User: The target is an acyl carrier protein from Verrucomicrobiaceae: MAGFPRLRTDQPMPSASTPTPDRIRDLIDGQLIELSAGFGAEDDLFEAGLDSMAIMQLLLLIEENFGVEIPMGEVTRDNFHTTTAITRLVAEKQTA

The starting binder is a nanobody: DVQLVESGGGSVQAGGSLRLSCAASGKKLDGYLVGWFRQAPGKEREGVAAGFPSLDLAYYADSVKGRFTVSLDNAENTVYLQMNSLKPEDTALYYCAAATGRTPTFLSVKGYDYWGQGTQVTVSS

What does the site look like?

Reply: It is a largely hydrophobic patch, formed by the target's helical M53, I55, M56, L59, L60 and M72, with F46 and V75 alongside and acidic D51, E63 and E69 nearby. The binder covers it with L33 in CDR1, F52, L55, L57 and Y59 in CDR2, and R102 and F106 in CDR3. Numbering is sequential along each chain, not by an antibody scheme. All structures here are modeled, so every binding effect is a prediction, not a measurement.

User: How does F52Y+Y59D fare?

Reply: It ranks worse than the starting sequence. In CDR2, F52 rests against the target's I55, M56, L59, M72 and V75, while Y59 lies on M53. The variant cannot be placed reliably, so its contacts are unknown. A hydroxyl or a charge could be costly on these greasy surfaces, but the two effects cannot be separated.

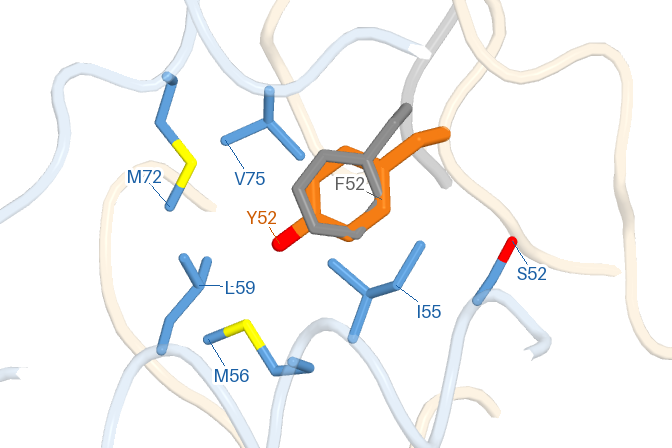
F52Y near target S52, I55, M56, L59, M72 and V75, with the old side chain gray, the new one orange and target residues blue. Dashes in these pictures mark polar contacts in a single prediction; the text follows the consensus of the predictions, so the two can differ.

User: What about Y32D in CDR1?

Reply: That is predicted to be severely damaging. Y32 only grazes the target's M72, and the aspartate variant has no dependable binding arrangement. So light a contact doesn't explain the loss; the ring may help shape the loop.

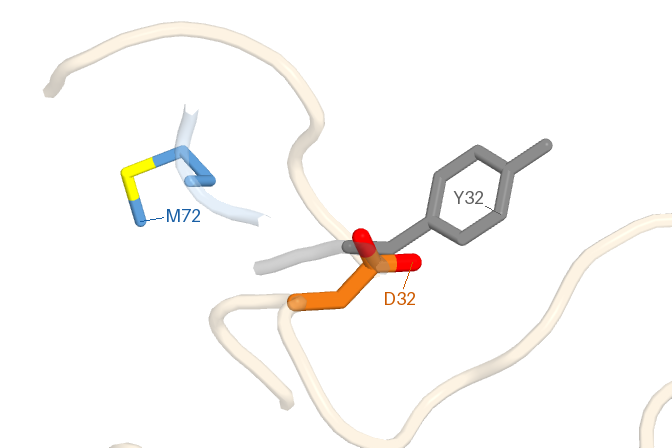
Y32D beside target M72.

User: And R102W in CDR3?

Reply: It ranks far worse. R102 lies against the target's L60 and forms a salt bridge with E63, and with tryptophan the binder's position becomes uncertain. Arginine probably suits this spot by offering both a flexible hydrocarbon stem and a positive tip.

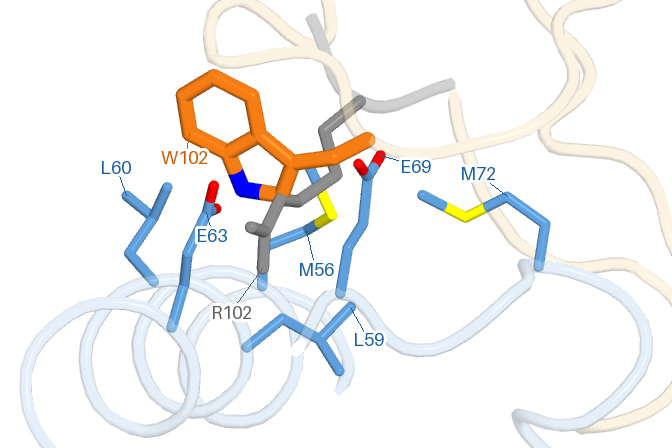
R102W, laid onto the earlier design's pose, with target M56, L59, L60, E63, E69 and M72.

User: What does L55T+R102M do?

Reply: The pair is computed to be strongly unfavorable, with no trustworthy placement. The binder's L55 normally nestles among target F46, V75, T76 and R77, and threonine is shorter and more polar. Methionine at 102 cannot form the salt bridge. Either change could be responsible.

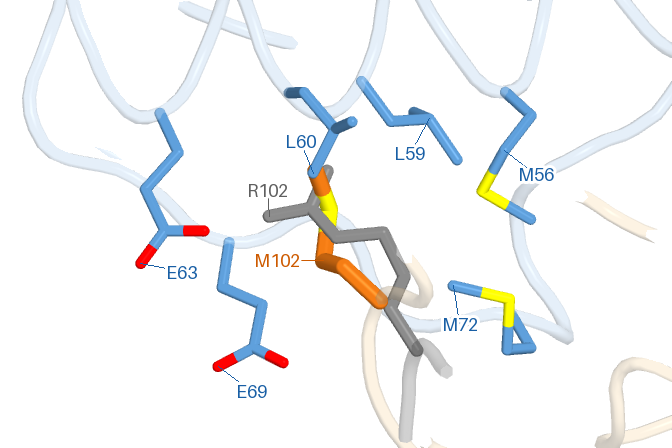
R102M with target M56, L59, L60, E63, E69 and M72.

User: How about F52M+F106T?

Reply: This also ranks far worse. The binder's F52 fills the middle of the patch, and F106 covers target S52, M53 and M56. The variant's contacts are unresolved. Losing both rings plausibly removes too much hydrophobic surface, though each one's share is unknown.

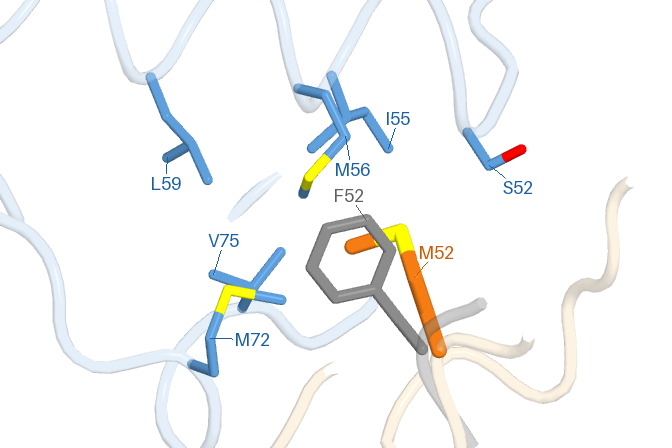
F52M among target S52, I55, M56, L59, M72 and V75.

User: What happens with Y32V+T100I?

Reply: It is predicted to be damaging. Y32 in CDR1 and T100 in CDR3 each just brush the target's M72, and the variant has no reliable position. Those slight contacts don't account for the result. The starting sequence remains the parent sequence.

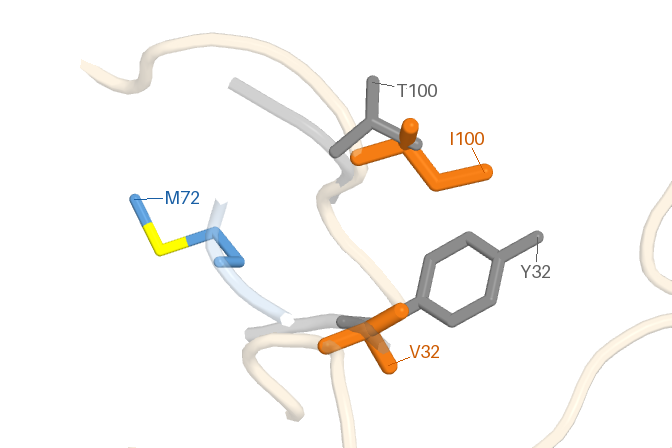
T100I and Y32V, laid onto the earlier design's pose, near target M72.

User: What does F106M give?

Reply: It ranks better and becomes the parent sequence. Methionine covers the same target residues as the ring did: S52, M53 and M56. The contacts alone don't explain the gain, but a flexible hydrophobic chain may fit more closely against the target's methionines.

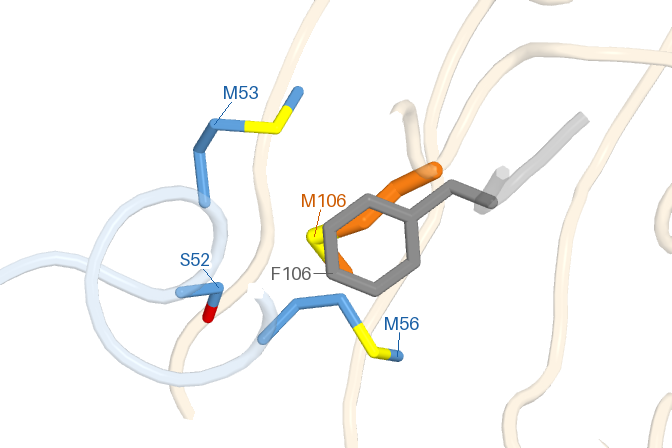
F106M against target S52, M53 and M56.

User: On that parent sequence, how is G31S+G101R?

Reply: The pair is computed to be favorable, and both changes are kept. In CDR1, G31 only skims target M72 and G73, whereas S31 makes a backbone-to-backbone hydrogen bond with G73. In CDR3, position 101 goes from grazing M72 to a salt bridge with target E69, while the binder's R102 gives up the contact and salt bridge it had with E69. Either change, or both, could supply the gain.

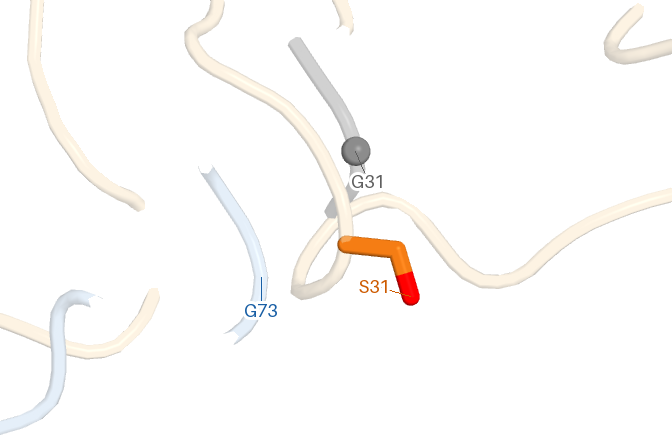
G31S beside target G73.

User: And S31T+Y59I?

Reply: That ranks worse. T31 keeps the backbone hydrogen bond with target G73, and the binder's I59 lies on M53 as tyrosine did. Both new side chains branch close to the backbone and might fit less easily, but the contacts reveal no cause.

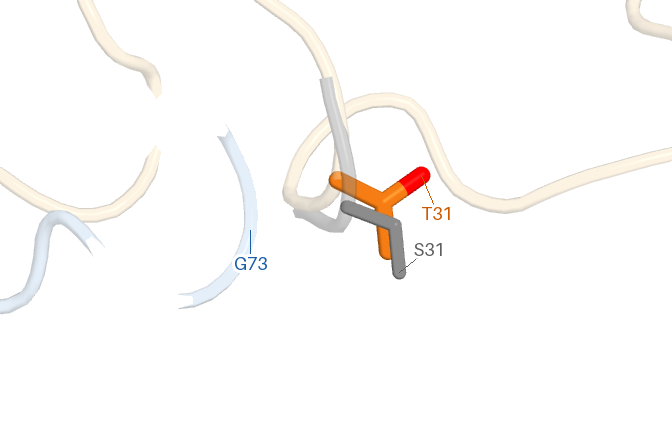
S31T beside target G73.

User: What about T105G in CDR3?

Reply: It is predicted to be advantageous and joins the parent sequence. Neither threonine nor glycine holds a lasting contact with the target, so the effect is presumably indirect. Glycine allows more backbone angles, which might help the loop seat neighboring M106.

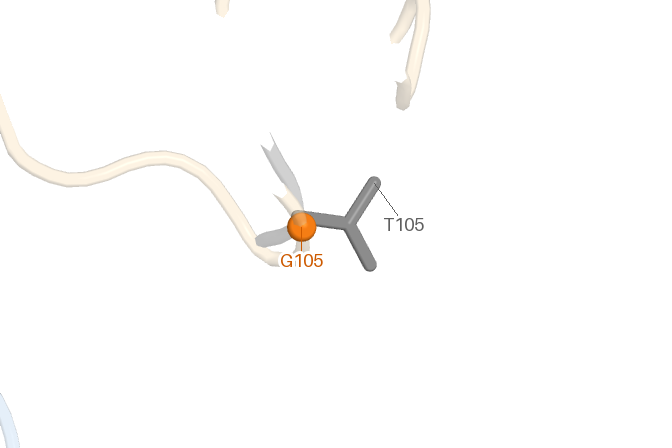
T105G, with no target residue close enough to be drawn.

User: How does M106F do in this background?

Reply: Restoring the ring is computed to be unfavorable. Phenylalanine still meets target S52, M53 and M56, but the binder's L57 loses its backbone hydrogen bond to target S52. The rigid ring may nudge CDR2 aside. This agrees with round 7, and M106 stays.

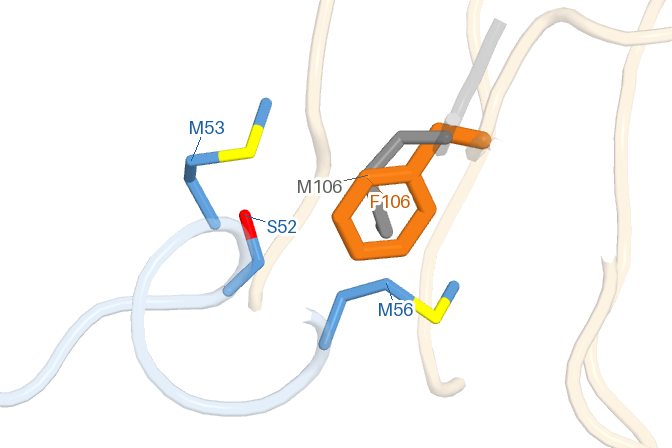
M106F against target S52, M53 and M56.

User: What is the effect of T100V?

Reply: It ranks worse. Both residues touch the target's M72 only lightly, so the contacts offer no explanation. Valine has nearly threonine's shape, which suggests that the hydroxyl matters, perhaps within CDR3.

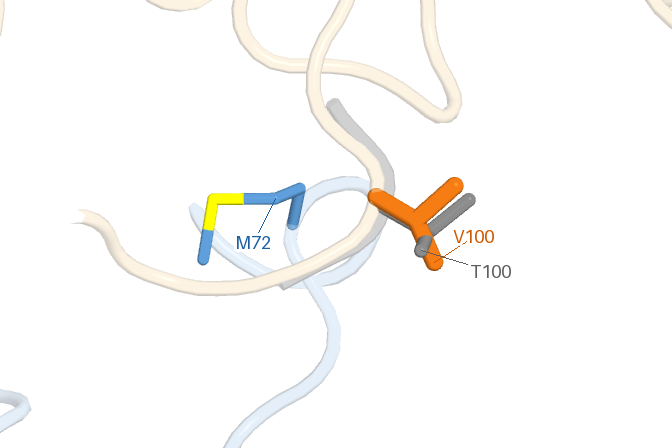
T100V near target M72.

User: And Y59T?

Reply: It is predicted to be tolerated, ranking about level, so the parent sequence keeps Y59. Threonine retains the contact with target M53 and adds a hydrogen bond to target S52, while the binder's L57 loses its backbone bond to that serine. The binder's S54 trades contact with target T76 for a hydrogen bond to the V75 backbone. The gains and losses appear to cancel.

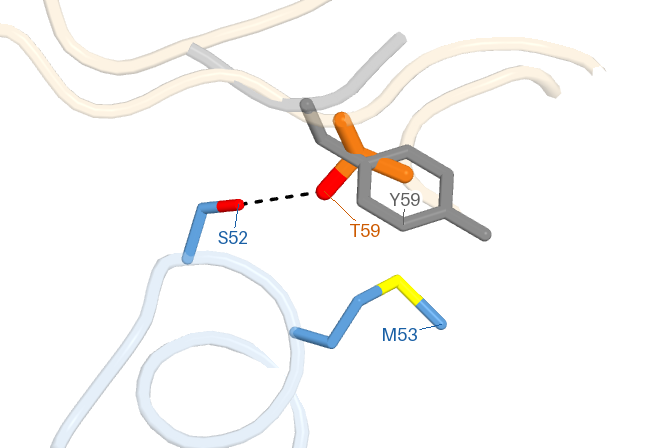
Y59T with target S52 and M53.

User: What does F52L do?

Reply: It is computed to be unfavorable. The ring reaches target S52, I55, M56, L59, M72 and V75, but leucine keeps only I55 and M56. The binder's S54 again shifts from T76 to the V75 backbone, and L57 touches target S52 without its hydrogen bond. Leucine seems too small to span the patch.

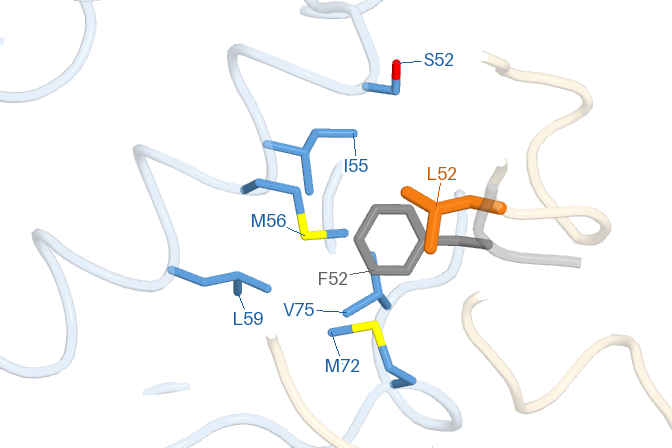
F52L among target S52, I55, M56, L59, M72 and V75.

User: How about Y32N+F52L?

Reply: Together they rank far worse than the parent sequence. N32 loses tyrosine's light touch on target M72 and G73, and L52 reaches only target S52, M56 and M72. Although S54 gains its bond to V75, the binder's S31 loses its bond with G73, and L33 leaves M56 and M72. The drop exceeds that of F52L alone, suggesting that the ring at 32 holds CDR1 in place.

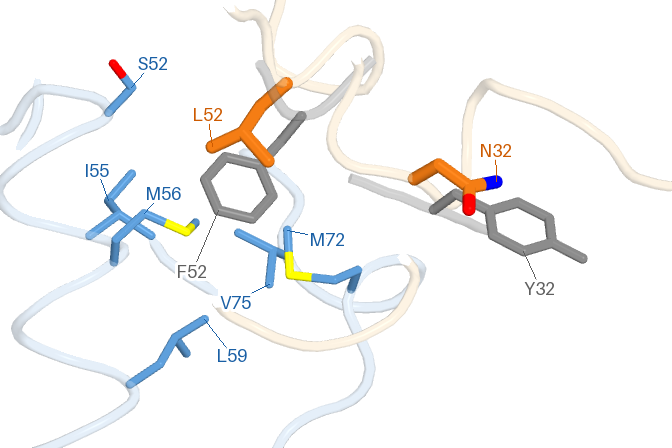
F52L, from the Y32N+F52L variant, with target S52, I55, M56, L59, M72 and V75.

User: What about Y32F?

Reply: It is predicted to be tolerated, with no real difference, and is not adopted in this round. Phenylalanine still grazes target M72, though no longer G73. The hydroxyl appears dispensable as long as the ring remains.

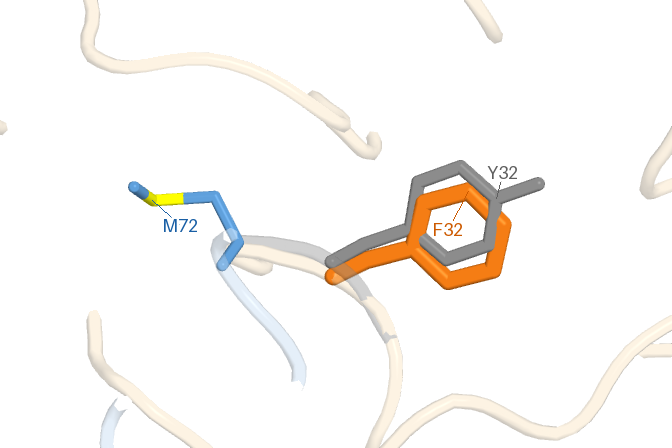
Y32F near target M72.

User: And Y32F+T103P?

Reply: This pair is predicted to be advantageous, and both enter the parent sequence. F32 brushes target M72 and G73 as tyrosine did. In CDR3, P103 settles against target M56, which threonine scarcely reached, and the binder's S54 exchanges T76 for the V75 backbone bond. Since Y32F alone is neutral, proline is the likelier contributor, perhaps by adding hydrophobic contact and stiffening the loop.

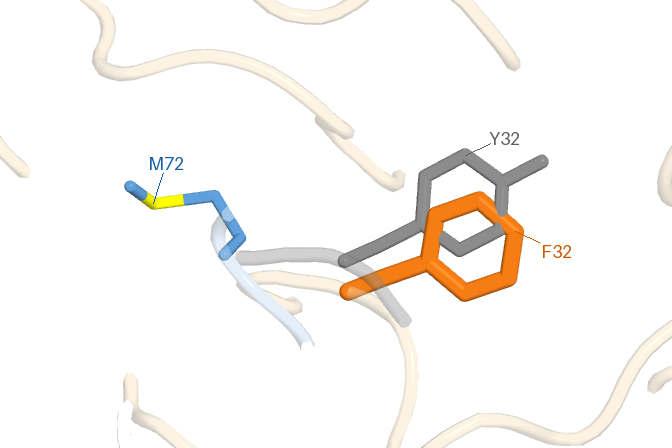
Y32F, from the Y32F+T103P variant, near target M72.

User: How does L33M+R101K fare?

Reply: It ranks worse. M33 in CDR1 covers target M56 and M72 just as leucine did, and the binder's F52 picks up contact with target L59. K101 still lies against target E69 but forms no salt bridge. Arginine's longer, broader tip may pair better there, although L33M could also contribute.

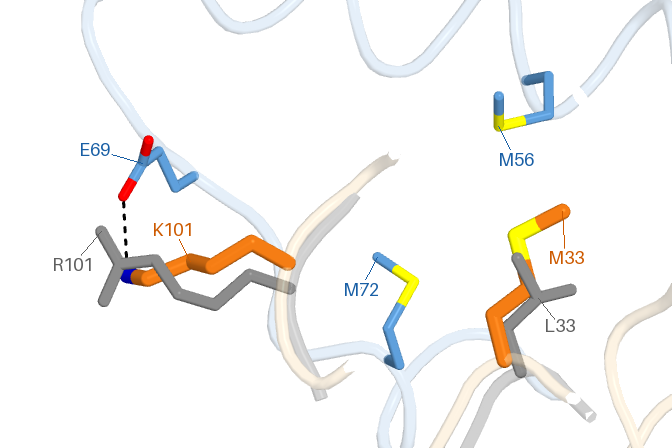
L33M and R101K with target M56, E69 and M72.

User: What about F32W+R101V?

Reply: That is computed to be unfavorable. W32 skims target M72 and G73 like phenylalanine, while V101 loses the salt bridge and only grazes E69 and M72. The missing charge is a plausible cause, but the bulkier ring at 32 cannot be ruled out.

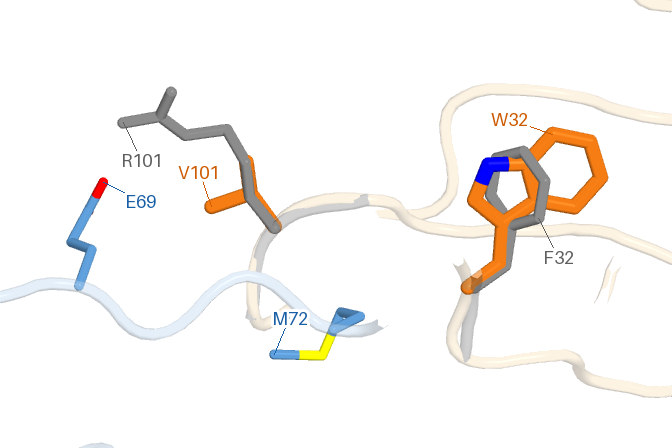
R101V and F32W with target E69 and M72.

User: Which design comes out best overall?

Reply: The one from round 17, carrying G31S+Y32F+G101R+T103P+T105G+F106M. It ranks far better than the start, and its interface is predicted with confidence.

Its sequence is: DVQLVESGGGSVQAGGSLRLSCAASGKKLDSFLVGWFRQAPGKEREGVAAGFPSLDLAYYADSVKGRFTVSLDNAENTVYLQMNSLKPEDTALYYCAAATRRPPGMLSVKGYDYWGQGTQVTVSS

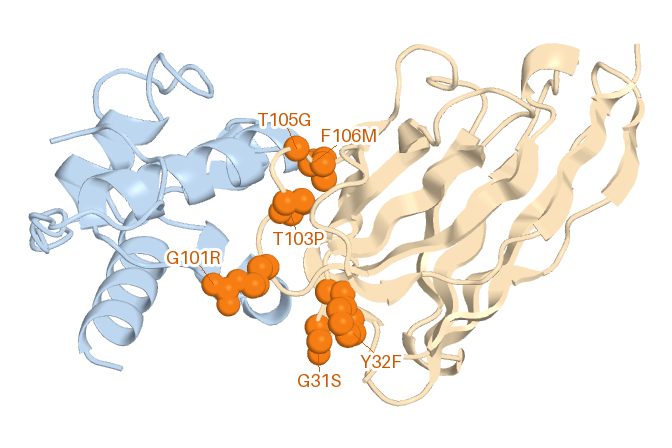
The whole final complex, with the target pale blue, the binder pale orange and side chains that differ from the start as orange spheres.

User: So what does this target want from a binder?

Reply: The predictions favor a hydrophobic center. The binder's F52 spans target I55, M56, M72 and V75, with L33 and P103 also against M56 and flexible M106 over M53 and M56. The binder's L55 and L57 cover target F46. Position 59 takes tyrosine or threonine against target M53.

At the acidic edge they favor arginines, R101 for target E69 and R102 for E63. Hydrogen bonds line the rim, all involving backbone: binder S31 to target G73, S54 to V75, L55 to R77, L57 to S52 and T100 to M72. Positions with little contact matter too, with phenylalanine or tyrosine preferred at 32, threonine at 100 and glycine at 105.

The predictions disfavor shrinking F52, putting a small polar residue at 32, swapping T100 for valine or returning to phenylalanine at 106. Every variant that replaces either arginine also ranks worse, though only R102W shows that through a single change.